# Nanobody design against a TXK-like tyrosine kinase

Target, a TXK-like tyrosine-protein kinase from Euteleostomi (possibly a single domain): MTRYVLDNQYTSSMGSRFPVKWSPPEVLHFNKFSNKSDVWSFGMLMWEVFSEGKTPFENRSNLEVVEEVTQGGRLYRPHRASAHIYNIMYRCWHERPHGRPSFSELLQIIRLITEEETDT

Starting nanobody (VHH): QVQLVESGGGLVQAGGSLRLSCAASGFTFSNRIIYWYRQAPGKEREWVAAINGSKGLSRYADSVKGRFTISRDNAKNTVYLQMNSLKPEDTAVYYCNVFRSTEQPPGGPYWGQGTQVTVSA

The predicted pose of the binder on its target:
């Protein structure tokens, strides 16, 4: 009961068009934006690209997404993503901001994966 | 099962060198990207270096560029991390890892015990 009340208050304070499905827990619950919250949203973008444009959490309401993400739920690997690609997007979704890769790290690892997985 | 075993850690003075080894079994080594991570007390695990399988290309975290070198020996299923010009801030447990496509619910890494590196002033 109290958890739902807190989540409703937090969600309603963020407005009706807020991109809940692309937002990390610290943004959803505390409105704490940072480079690391941007990294989370980048991981969601990667998921969309490798899902060929599908909407994240398509069959979930915003409240259901907040609950699922808060409990540690994450998107499954898209069909087009290799294990290496899925791992790096998954690391973007670390619960704690400082556990997420930097953009510099993302660039370097993605380039290395691309070099491995691209036809010559 | 996939196994990655780290070794070669120890106590060394600042400015010194160590060479870590990561022995792999249970998977096709030659076409896999192998990663080194480290975790200092009270900190999150952080990426250090990675090397790809087909071309031996490598990438490094900014904090270790020019000091650390990753290499692989596919005949021995082993990856090495040569650590030179070590600093006290390099003190951590070092882990190697590989990611597999069959793992669920994330295709997440398997983490072993790691190898301790301690750099004294």
């Amino acid at each position: 009961m109290t958890r739902y009340v807190l989540d409703n208050q937090y969600t309603s304070s963020m407005g009706s068009r807020f991109p809940v499905k692309w937002s990390p827990p610290e943004v959803l619950h505390f409105n704490k934006f940072s480079n690391k919250s941007d990294v989370w949203s980048f991981g969601m973008l990667m998921w969309e690209v490798f899902s060929e444009g599908k909407t994240p959490f398509e069959n979930r309401s915003n409240l259901e997404v907040v609950e699922e993400v808060t409990q540690g739920g994450r998107l499954y690997r898209p069909h087009r993503a290799s294990a290496h690609i899925y791992n790096i997007m998954y690391r973007c979704w670390h619960e704690r901001p400082h556990g997420r890769p930097s953009f510099s790290e993302l660039l370097q690892i993605i380039r290395l994966i691309t070099e491995e997985e691209t036809d010559t | 099962q996939v196994q990655l075993v780290e070794s070669g850690g120890g106590l060394v003075q600042a400015g010194g060198s160590l060479r870590l080894s990561c022995a792999a079994s249970g998977f096709t080594f030659s076409n896999r990207i192998i990663y080194w991570y480290r975790q200092a007390p009270g900190k999150e695990r952080e990426w250090v270096a990675a090397i790809n399988g087909s071309k031996g290309l490598s990438r490094y975290a900014d904090s270790v560029k020019g000091r650390f070198t990753i290499s692989r020996d596919n005949a021995k299923n082993t990856v090495y991390l040569q650590m030179n010009s070590l600093k006290p801030e390099d003190t951590a447990v070092y882990y190697c890892n590989v990611f597999r496509s069959t793992e669920q619910p994330p295709g997440g890494p398997y983490w072993g015990q790691g190898t301790q590196v301690t750099v004294s002033a």

Residues are numbered sequentially along each chain, not by an antibody scheme. All structures and binding outcomes here came from computational prediction, and none was measured.

The site was mostly helical. One stretch of the target presented H84, Y86, N87, Y90 and R91. Another presented hydrophobic I109, L112 and I113 among polar E105, Q108, R111, E115 and E116.

In the starting model, the nanobody's I33, Y35 and W47 covered the hydrophobic patch, and its Y37 hydrogen-bonded to target R91. In CDR2, G53 and S54 hydrogen-bonded to target E116, and R59 formed a salt bridge with target E115. In CDR3, F99 rested against target N87, and P106 against target Y86 and Y90.

Each step mutated the working design, meaning the best so far, and was compared with it.

## 1. A50D and F99M

The combination of A50D in CDR2 and F99M in CDR3 made a far poorer predicted binder. A50 had grazed target L112 and F99 had leaned on target N87, but the variant could not be placed reliably. A carboxylate beside a leucine may be costly to bury, and methionine lacks phenylalanine's flat face. Either could have been responsible, and neither was kept.

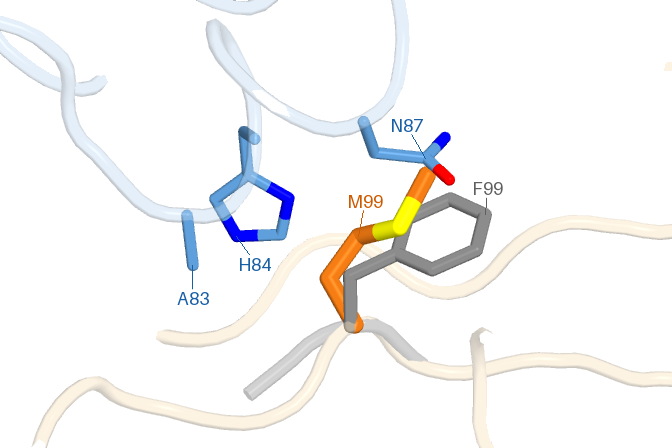
F99M laid onto the earlier design's pose near target A83, H84 and N87, with the old side chain gray, the new one orange and target residues blue. Only one of the repeated predictions is pictured each time, with dashes for its possible hydrogen bonds; the description keeps to bonds found in a majority of the models.

## 2. F99K

With F99K alone, predicted binding was reduced. The lysine still reached target N87 and also met target R91, bringing two positive charges close together. Binder P106 lost its hold on target Y86 and Y90. Charge repulsion and removal of the ring were both plausible causes, and the starting sequence remained the working design.

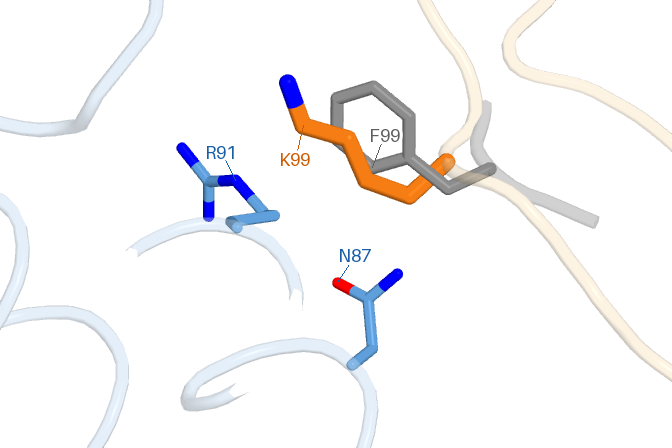
F99K with target N87 and R91, the old binder laid onto the new pose.

## 3. L57R and S101I

L57R in CDR2 and S101I in CDR3 together gave a better predicted binder. Where S101 had only skimmed target A83, isoleucine settled against target A83, H84 and N87. R57 made just glancing contact with target L112 and E115, less than leucine had made with E115. Binder N52 gained a hydrogen bond to the backbone of target L112, and binder P106 reached target N87.

The larger nonpolar surface at 101 offered a likely explanation, although the two mutations were not separated. Both entered the working design.

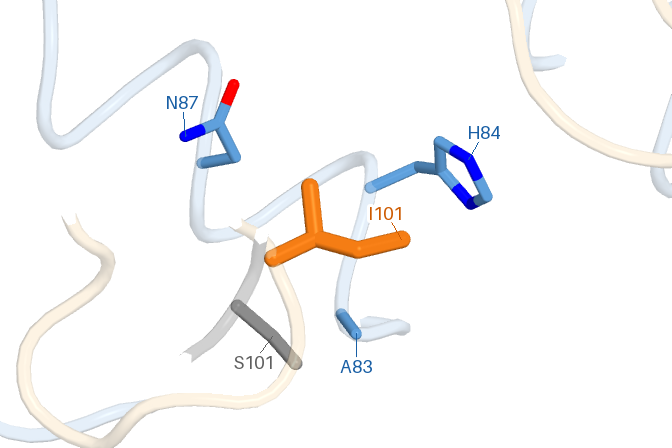
S101I with target A83, H84 and N87, the old binder laid onto the new pose.

## 4. F99N and P105N

Predicted binding was greatly reduced by F99N and P105N, both in CDR3. F99 had by now spanned target N87 and R91, whereas asparagine reached only N87. N105 exchanged proline's contact with target Y90 for a backbone hydrogen bond to target Y86.

Binder R100 gained a backbone hydrogen bond to target N87, and binder E103 a salt bridge with target R77. However, binder I101 left target H84 and N87, and P106 also left N87. The new polar links apparently did not make up for the lost packing, and the pair was dropped.

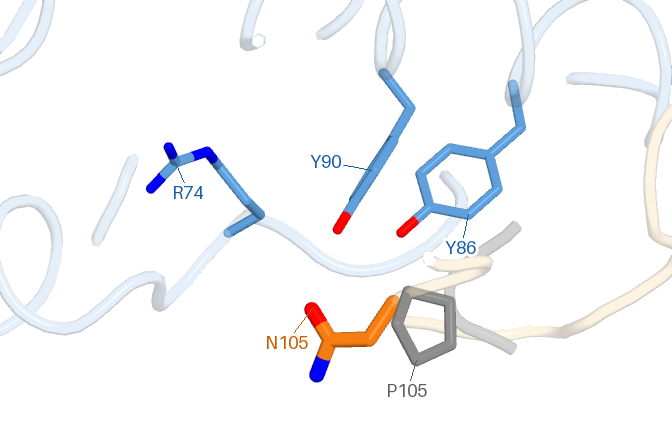
P105N with target R74, Y86 and Y90.

## 5. N31V and S54V

N31V in CDR1 and S54V in CDR2 left predicted binding essentially unchanged. Position 31 stayed at the fringe, near target H84. S54 had hydrogen-bonded to target E116 through both backbone and side chain, while valine merely brushed it. Those bonds seemed dispensable, perhaps because water can satisfy an exposed glutamate about equally well. The working design stayed as it was.

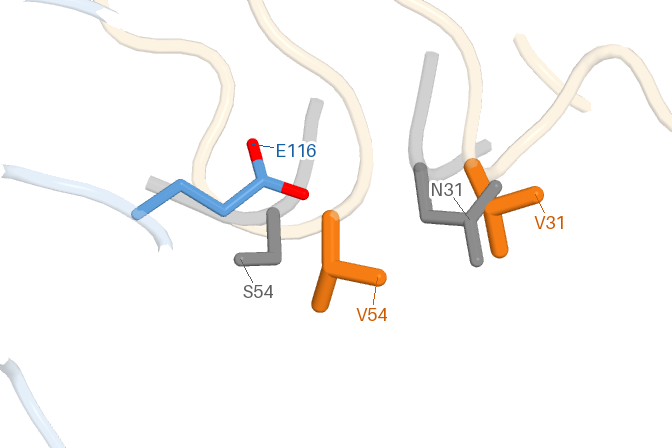
S54V and N31V, with target E116 drawn.

## 6. I33V and R57P

The variant carrying I33V in CDR1 and R57P in CDR2 was a much poorer predicted binder. No dependable pose emerged. I33 had fitted against target H84 and I113, where the shorter valine might leave a gap. R57 had touched the target only lightly, but proline restricts the backbone and could have distorted CDR2. These possibilities could not be told apart, and both mutations were discarded.

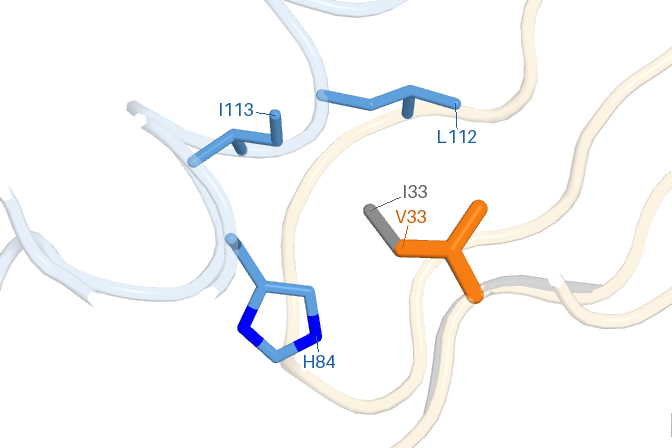
I33V laid onto the earlier design's pose, with target H84, L112 and I113.

## 7. G107V

G107V in CDR3 reduced predicted binding. Glycine had just reached target N87, and valine made no consistent target contact. Binder I101 and P106 both came away from N87, although binder R100 gained a backbone hydrogen bond to it. Glycine permits backbone angles that valine disfavors, so the effect probably ran through the shape of the loop. G107 was retained.

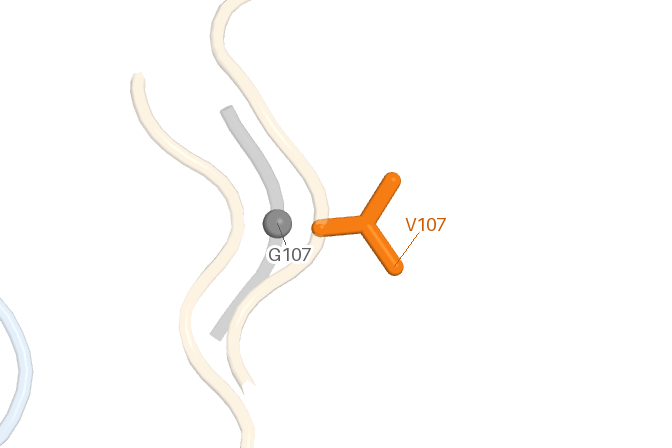
G107V, with no target residue close enough to be drawn.

## 8. R32F and F99I

Introducing R32F in CDR1 with F99I in CDR3 produced a far poorer predicted binder. Position 32 remained marginal to target H84. I99 kept contact with target R91 but traded N87 for Y90.

Binder Y35 and N97 gained contacts with target R91, and binder R57 with target E116. Meanwhile, binder N52 lost target L112, and binder S54 lost its backbone bond to target E116. A branched side chain at 99 may have seated the nanobody differently, though R32F could also have contributed. Neither was carried forward.

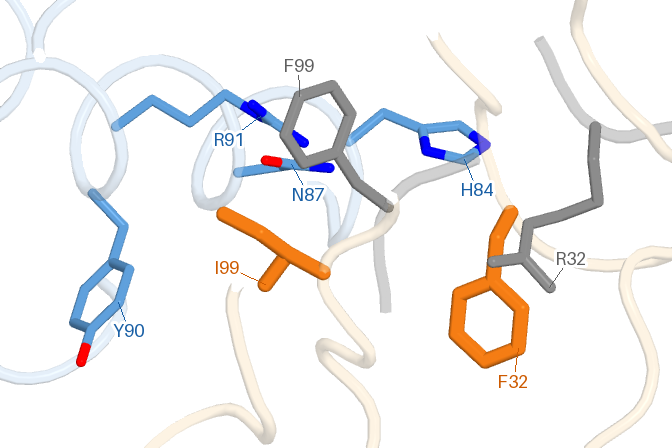
F99I and R32F with target H84, N87, Y90 and R91.

## 9. F99N

On its own, F99N greatly reduced predicted binding. As in step 4, asparagine touched target N87 but not R91, and binder I101 and P106 both lost N87. This mutation was therefore enough for a large loss without P105N. Together with the lysine result, it suggested that the phenyl ring both covered the target helix and supported neighboring CDR3 contacts. F99 stayed.

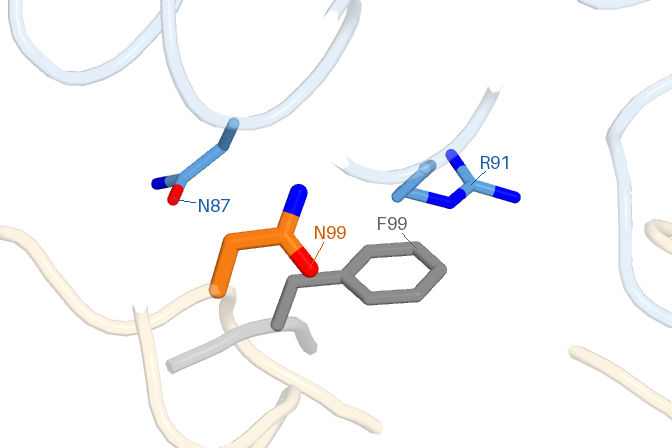
F99N with target N87 and R91.

## 10. R57W and F99Y

R57W with F99Y yielded a much poorer predicted binder. The nanobody adopted a different pose. W57 lay against target E64 and hydrogen-bonded to target E67, away from arginine's place near L112 and E115. Y99 left target N87 and R91 for G72 and G73, bonding to the backbone of target R74.

Tryptophan's bulk or tyrosine's hydroxyl may have fitted the original site badly, but contacts in a different pose could not show which. The pair was rejected.

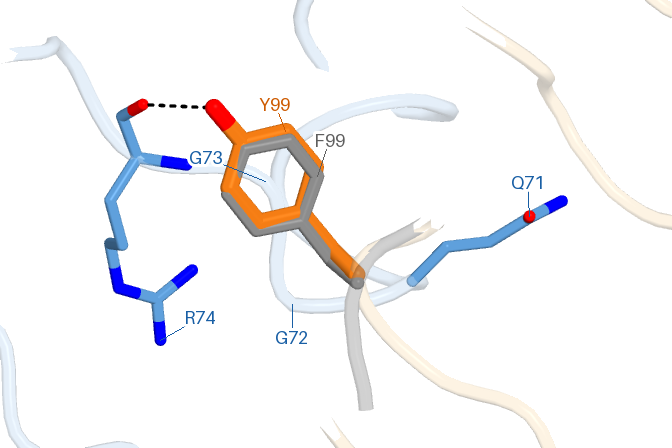
F99Y with target Q71, G72, G73 and R74, the old binder laid onto the new pose.

## 11. S54E

Predicted binding was about the same with S54E in CDR2. Glutamate kept the backbone hydrogen bond to target E116 and lost the one made by serine's hydroxyl. Even an acid was tolerated near this acidic residue, presumably because it could point into solvent. As with valine, the side chain at 54 appeared to matter little, and serine remained.

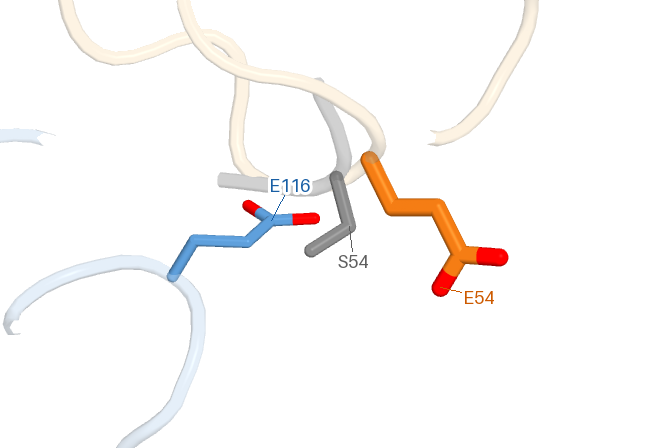
S54E with target E116.

## 12. P106T

P106T in CDR3 gave a poorer predicted binder. Proline had nestled against target Y86, N87 and Y90, whereas threonine held no lasting contact. Binder I101 also lost target N87. A proline ring sits well against aromatic faces and stiffens a loop, and threonine probably gave up both benefits. It was not adopted.

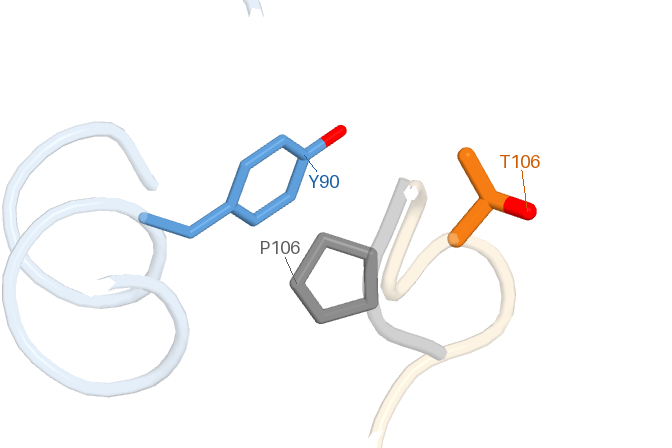
P106T with target Y90, the old binder laid onto the new pose.

## 13. G53S and P106L

When G53S in CDR2 was paired with P106L in CDR3, predicted binding was reduced. S53 preserved the backbone hydrogen bond to target E116 and added one from its side chain. L106 still met target Y86 and Y90 but not N87, and binder P105 lost target Y90.

As in step 12, proline's shape may have mattered, with hydrophobicity alone an incomplete substitute. A cost from replacing G53 could not be excluded. Both mutations were set aside.

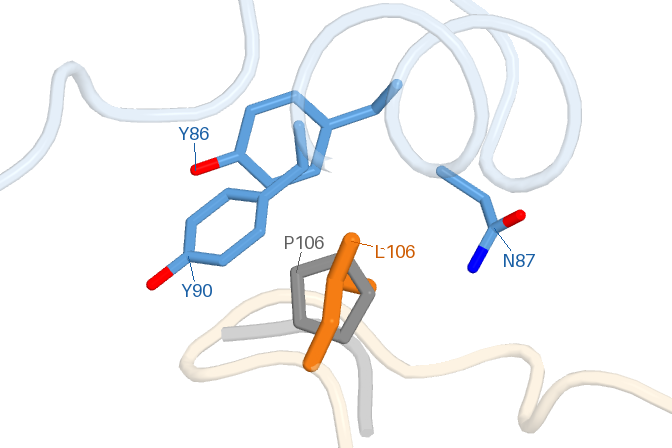
P106L with target Y86, N87 and Y90.

## 14. N52L

The single CDR2 mutation N52L improved predicted binding. Asparagine had touched target L112 and E116 and hydrogen-bonded to the L112 backbone. Leucine gave up that bond but extended its contact to target H84 and I113, and its nonpolar side chain probably suited this hydrophobic patch better.

Binder R57 gained a salt bridge with target E116, and binder Y35 a hydrogen bond to target R91. Binder S54 lost its bonds to E116, consistent with their earlier dispensability. L52 joined the working design.

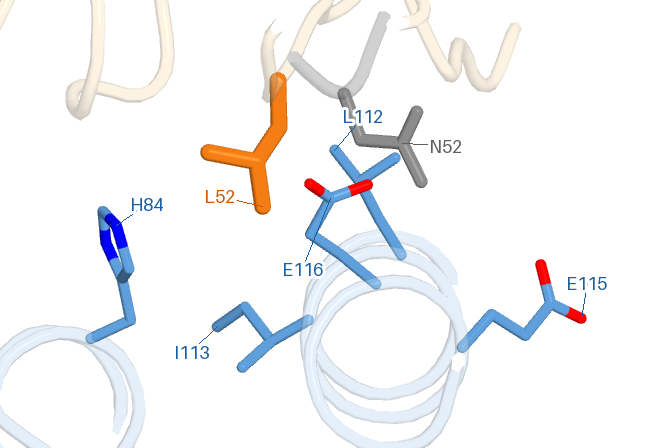
N52L with target H84, L112, I113, E115 and E116.

## 15. P105N and P109D

A better predicted binder resulted from P105N and P109D in CDR3. N105 gave up proline's contact with target Y90 and found no steady partner. Binder position 109, previously out of contact, now formed a salt bridge with target R91.

The loop's contacts also shifted. Binder N97 hydrogen-bonded to target R91, and binder F99 reached target Y90. Binder I101 moved from target H84 and N87 to Y86, which binder P106 released. Pairing an acid with R91 was an appealing explanation, but removing the prolines may also have let the loop resettle. Neither mutation was tested alone, and both were carried forward.

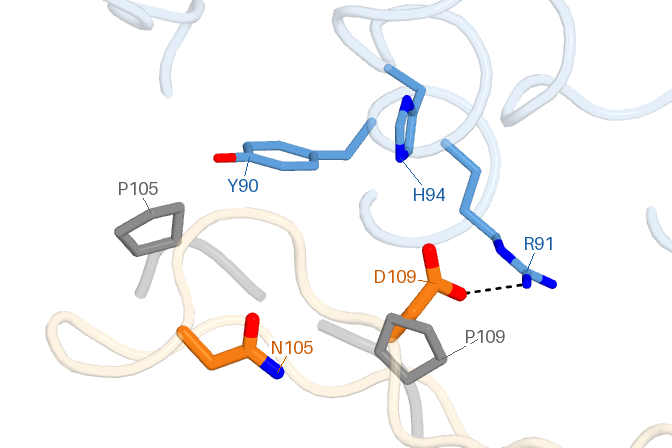
P109D and P105N with target Y90, R91 and H94.

## 16. I33L and F99L

Predicted binding was reduced with I33L in CDR1 and F99L in CDR3. L33 kept target I113 and added N87. L99 retained phenylalanine's partners, target N87, Y90 and R91, and gained a backbone hydrogen bond to N87.

These local contacts did not explain the decline. Elsewhere, binder Y35 and E44 gained hydrogen bonds, but binder I101 and P106 lost their interactions with target Y90, and binder R57 lost target L112. Subtle changes of shape may have loosened the surrounding fit. The working design kept I33 and F99.

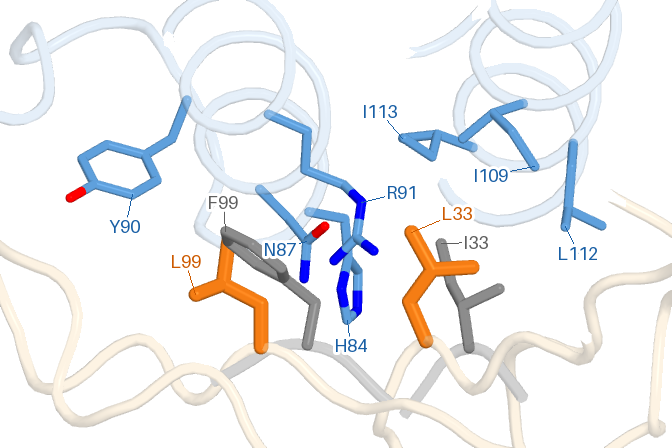
F99L and I33L with target H84, N87, Y90, R91, I109, L112 and I113.

## 17. R59L and P106V

R59L in CDR2 alongside P106V in CDR3 made a poorer predicted binder. R59 had lain along target Q108, R111 and L112, with a hydrogen bond to Q108 and a salt bridge to E115. Leucine touched only target Q108 and I109, removing those polar links as well as the like-charge approach to R111. V106 lost proline's backbone hydrogen bond to target Y90.

Binder K55 gained bonds to target E116, but binder Y35, Y37 and W47 lost contacts with target R91, E105 and I109, respectively. Either mutation could have driven the loss, and neither was retained.

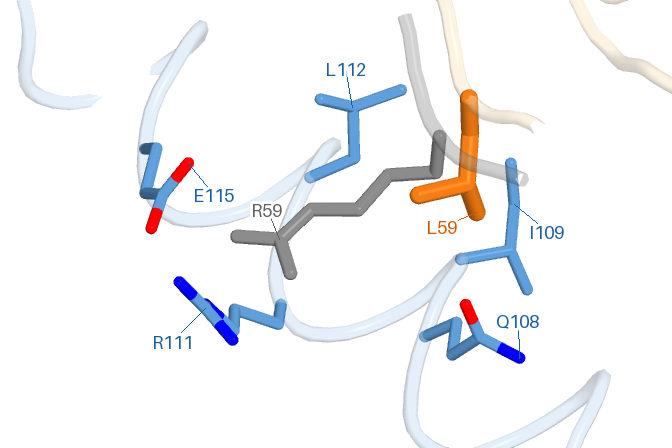
R59L with target Q108, I109, R111, L112 and E115.

## The resulting design

The best design came from step 15 and carried N52L, L57R, S101I, P105N and P109D. It was a far better predicted binder than the start, and its interface was modelled with confidence.

Final sequence: QVQLVESGGGLVQAGGSLRLSCAASGFTFSNRIIYWYRQAPGKEREWVAAILGSKGRSRYADSVKGRFTISRDNAKNTVYLQMNSLKPEDTAVYYCNVFRITEQNPGGDYWGQGTQVTVSA

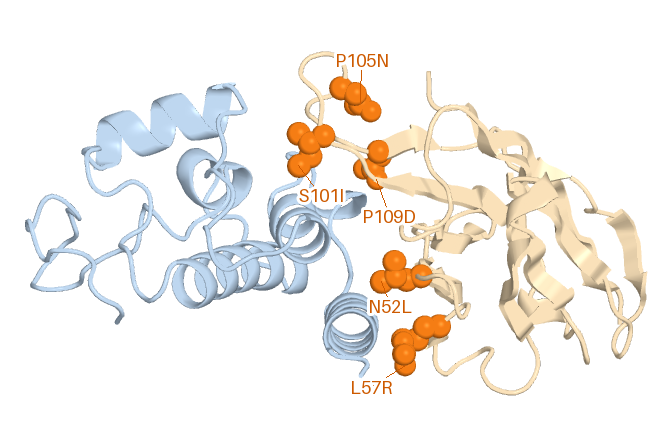
The whole final complex, with the target pale blue, the binder pale orange and side chains that differ from the start as orange spheres.

## What this target wants from a binder

The predictions favored nonpolar cover for target I109, L112 and I113, supplied by binder I33, Y35, W47 and L52. Leucine at 52 was the one improvement traced to a single mutation.

Along target Y86, N87, Y90 and R91, they favored phenylalanine at binder position 99, isoleucine at 101 and proline at 106, with glycine at 107 probably shaping the loop. Every variant lacking F99 or P106 was a poorer predicted binder, though many carried a second mutation.

Complementary polar groups surrounded this packing. Target R91 took hydrogen bonds from binder Y35, Y37 and N97 and a salt bridge from binder D109. The target's acidic edge, E115, E116 and D119, paired with binder K55, R57 and R59. The individual value of these links was not isolated.

The predictions argued against lysine or asparagine at binder position 99, threonine at 106 and valine at 107, while position 54 was permissive. Overall, they favored preserving close packing and CDR3 shape over adding hydrogen bonds at their expense.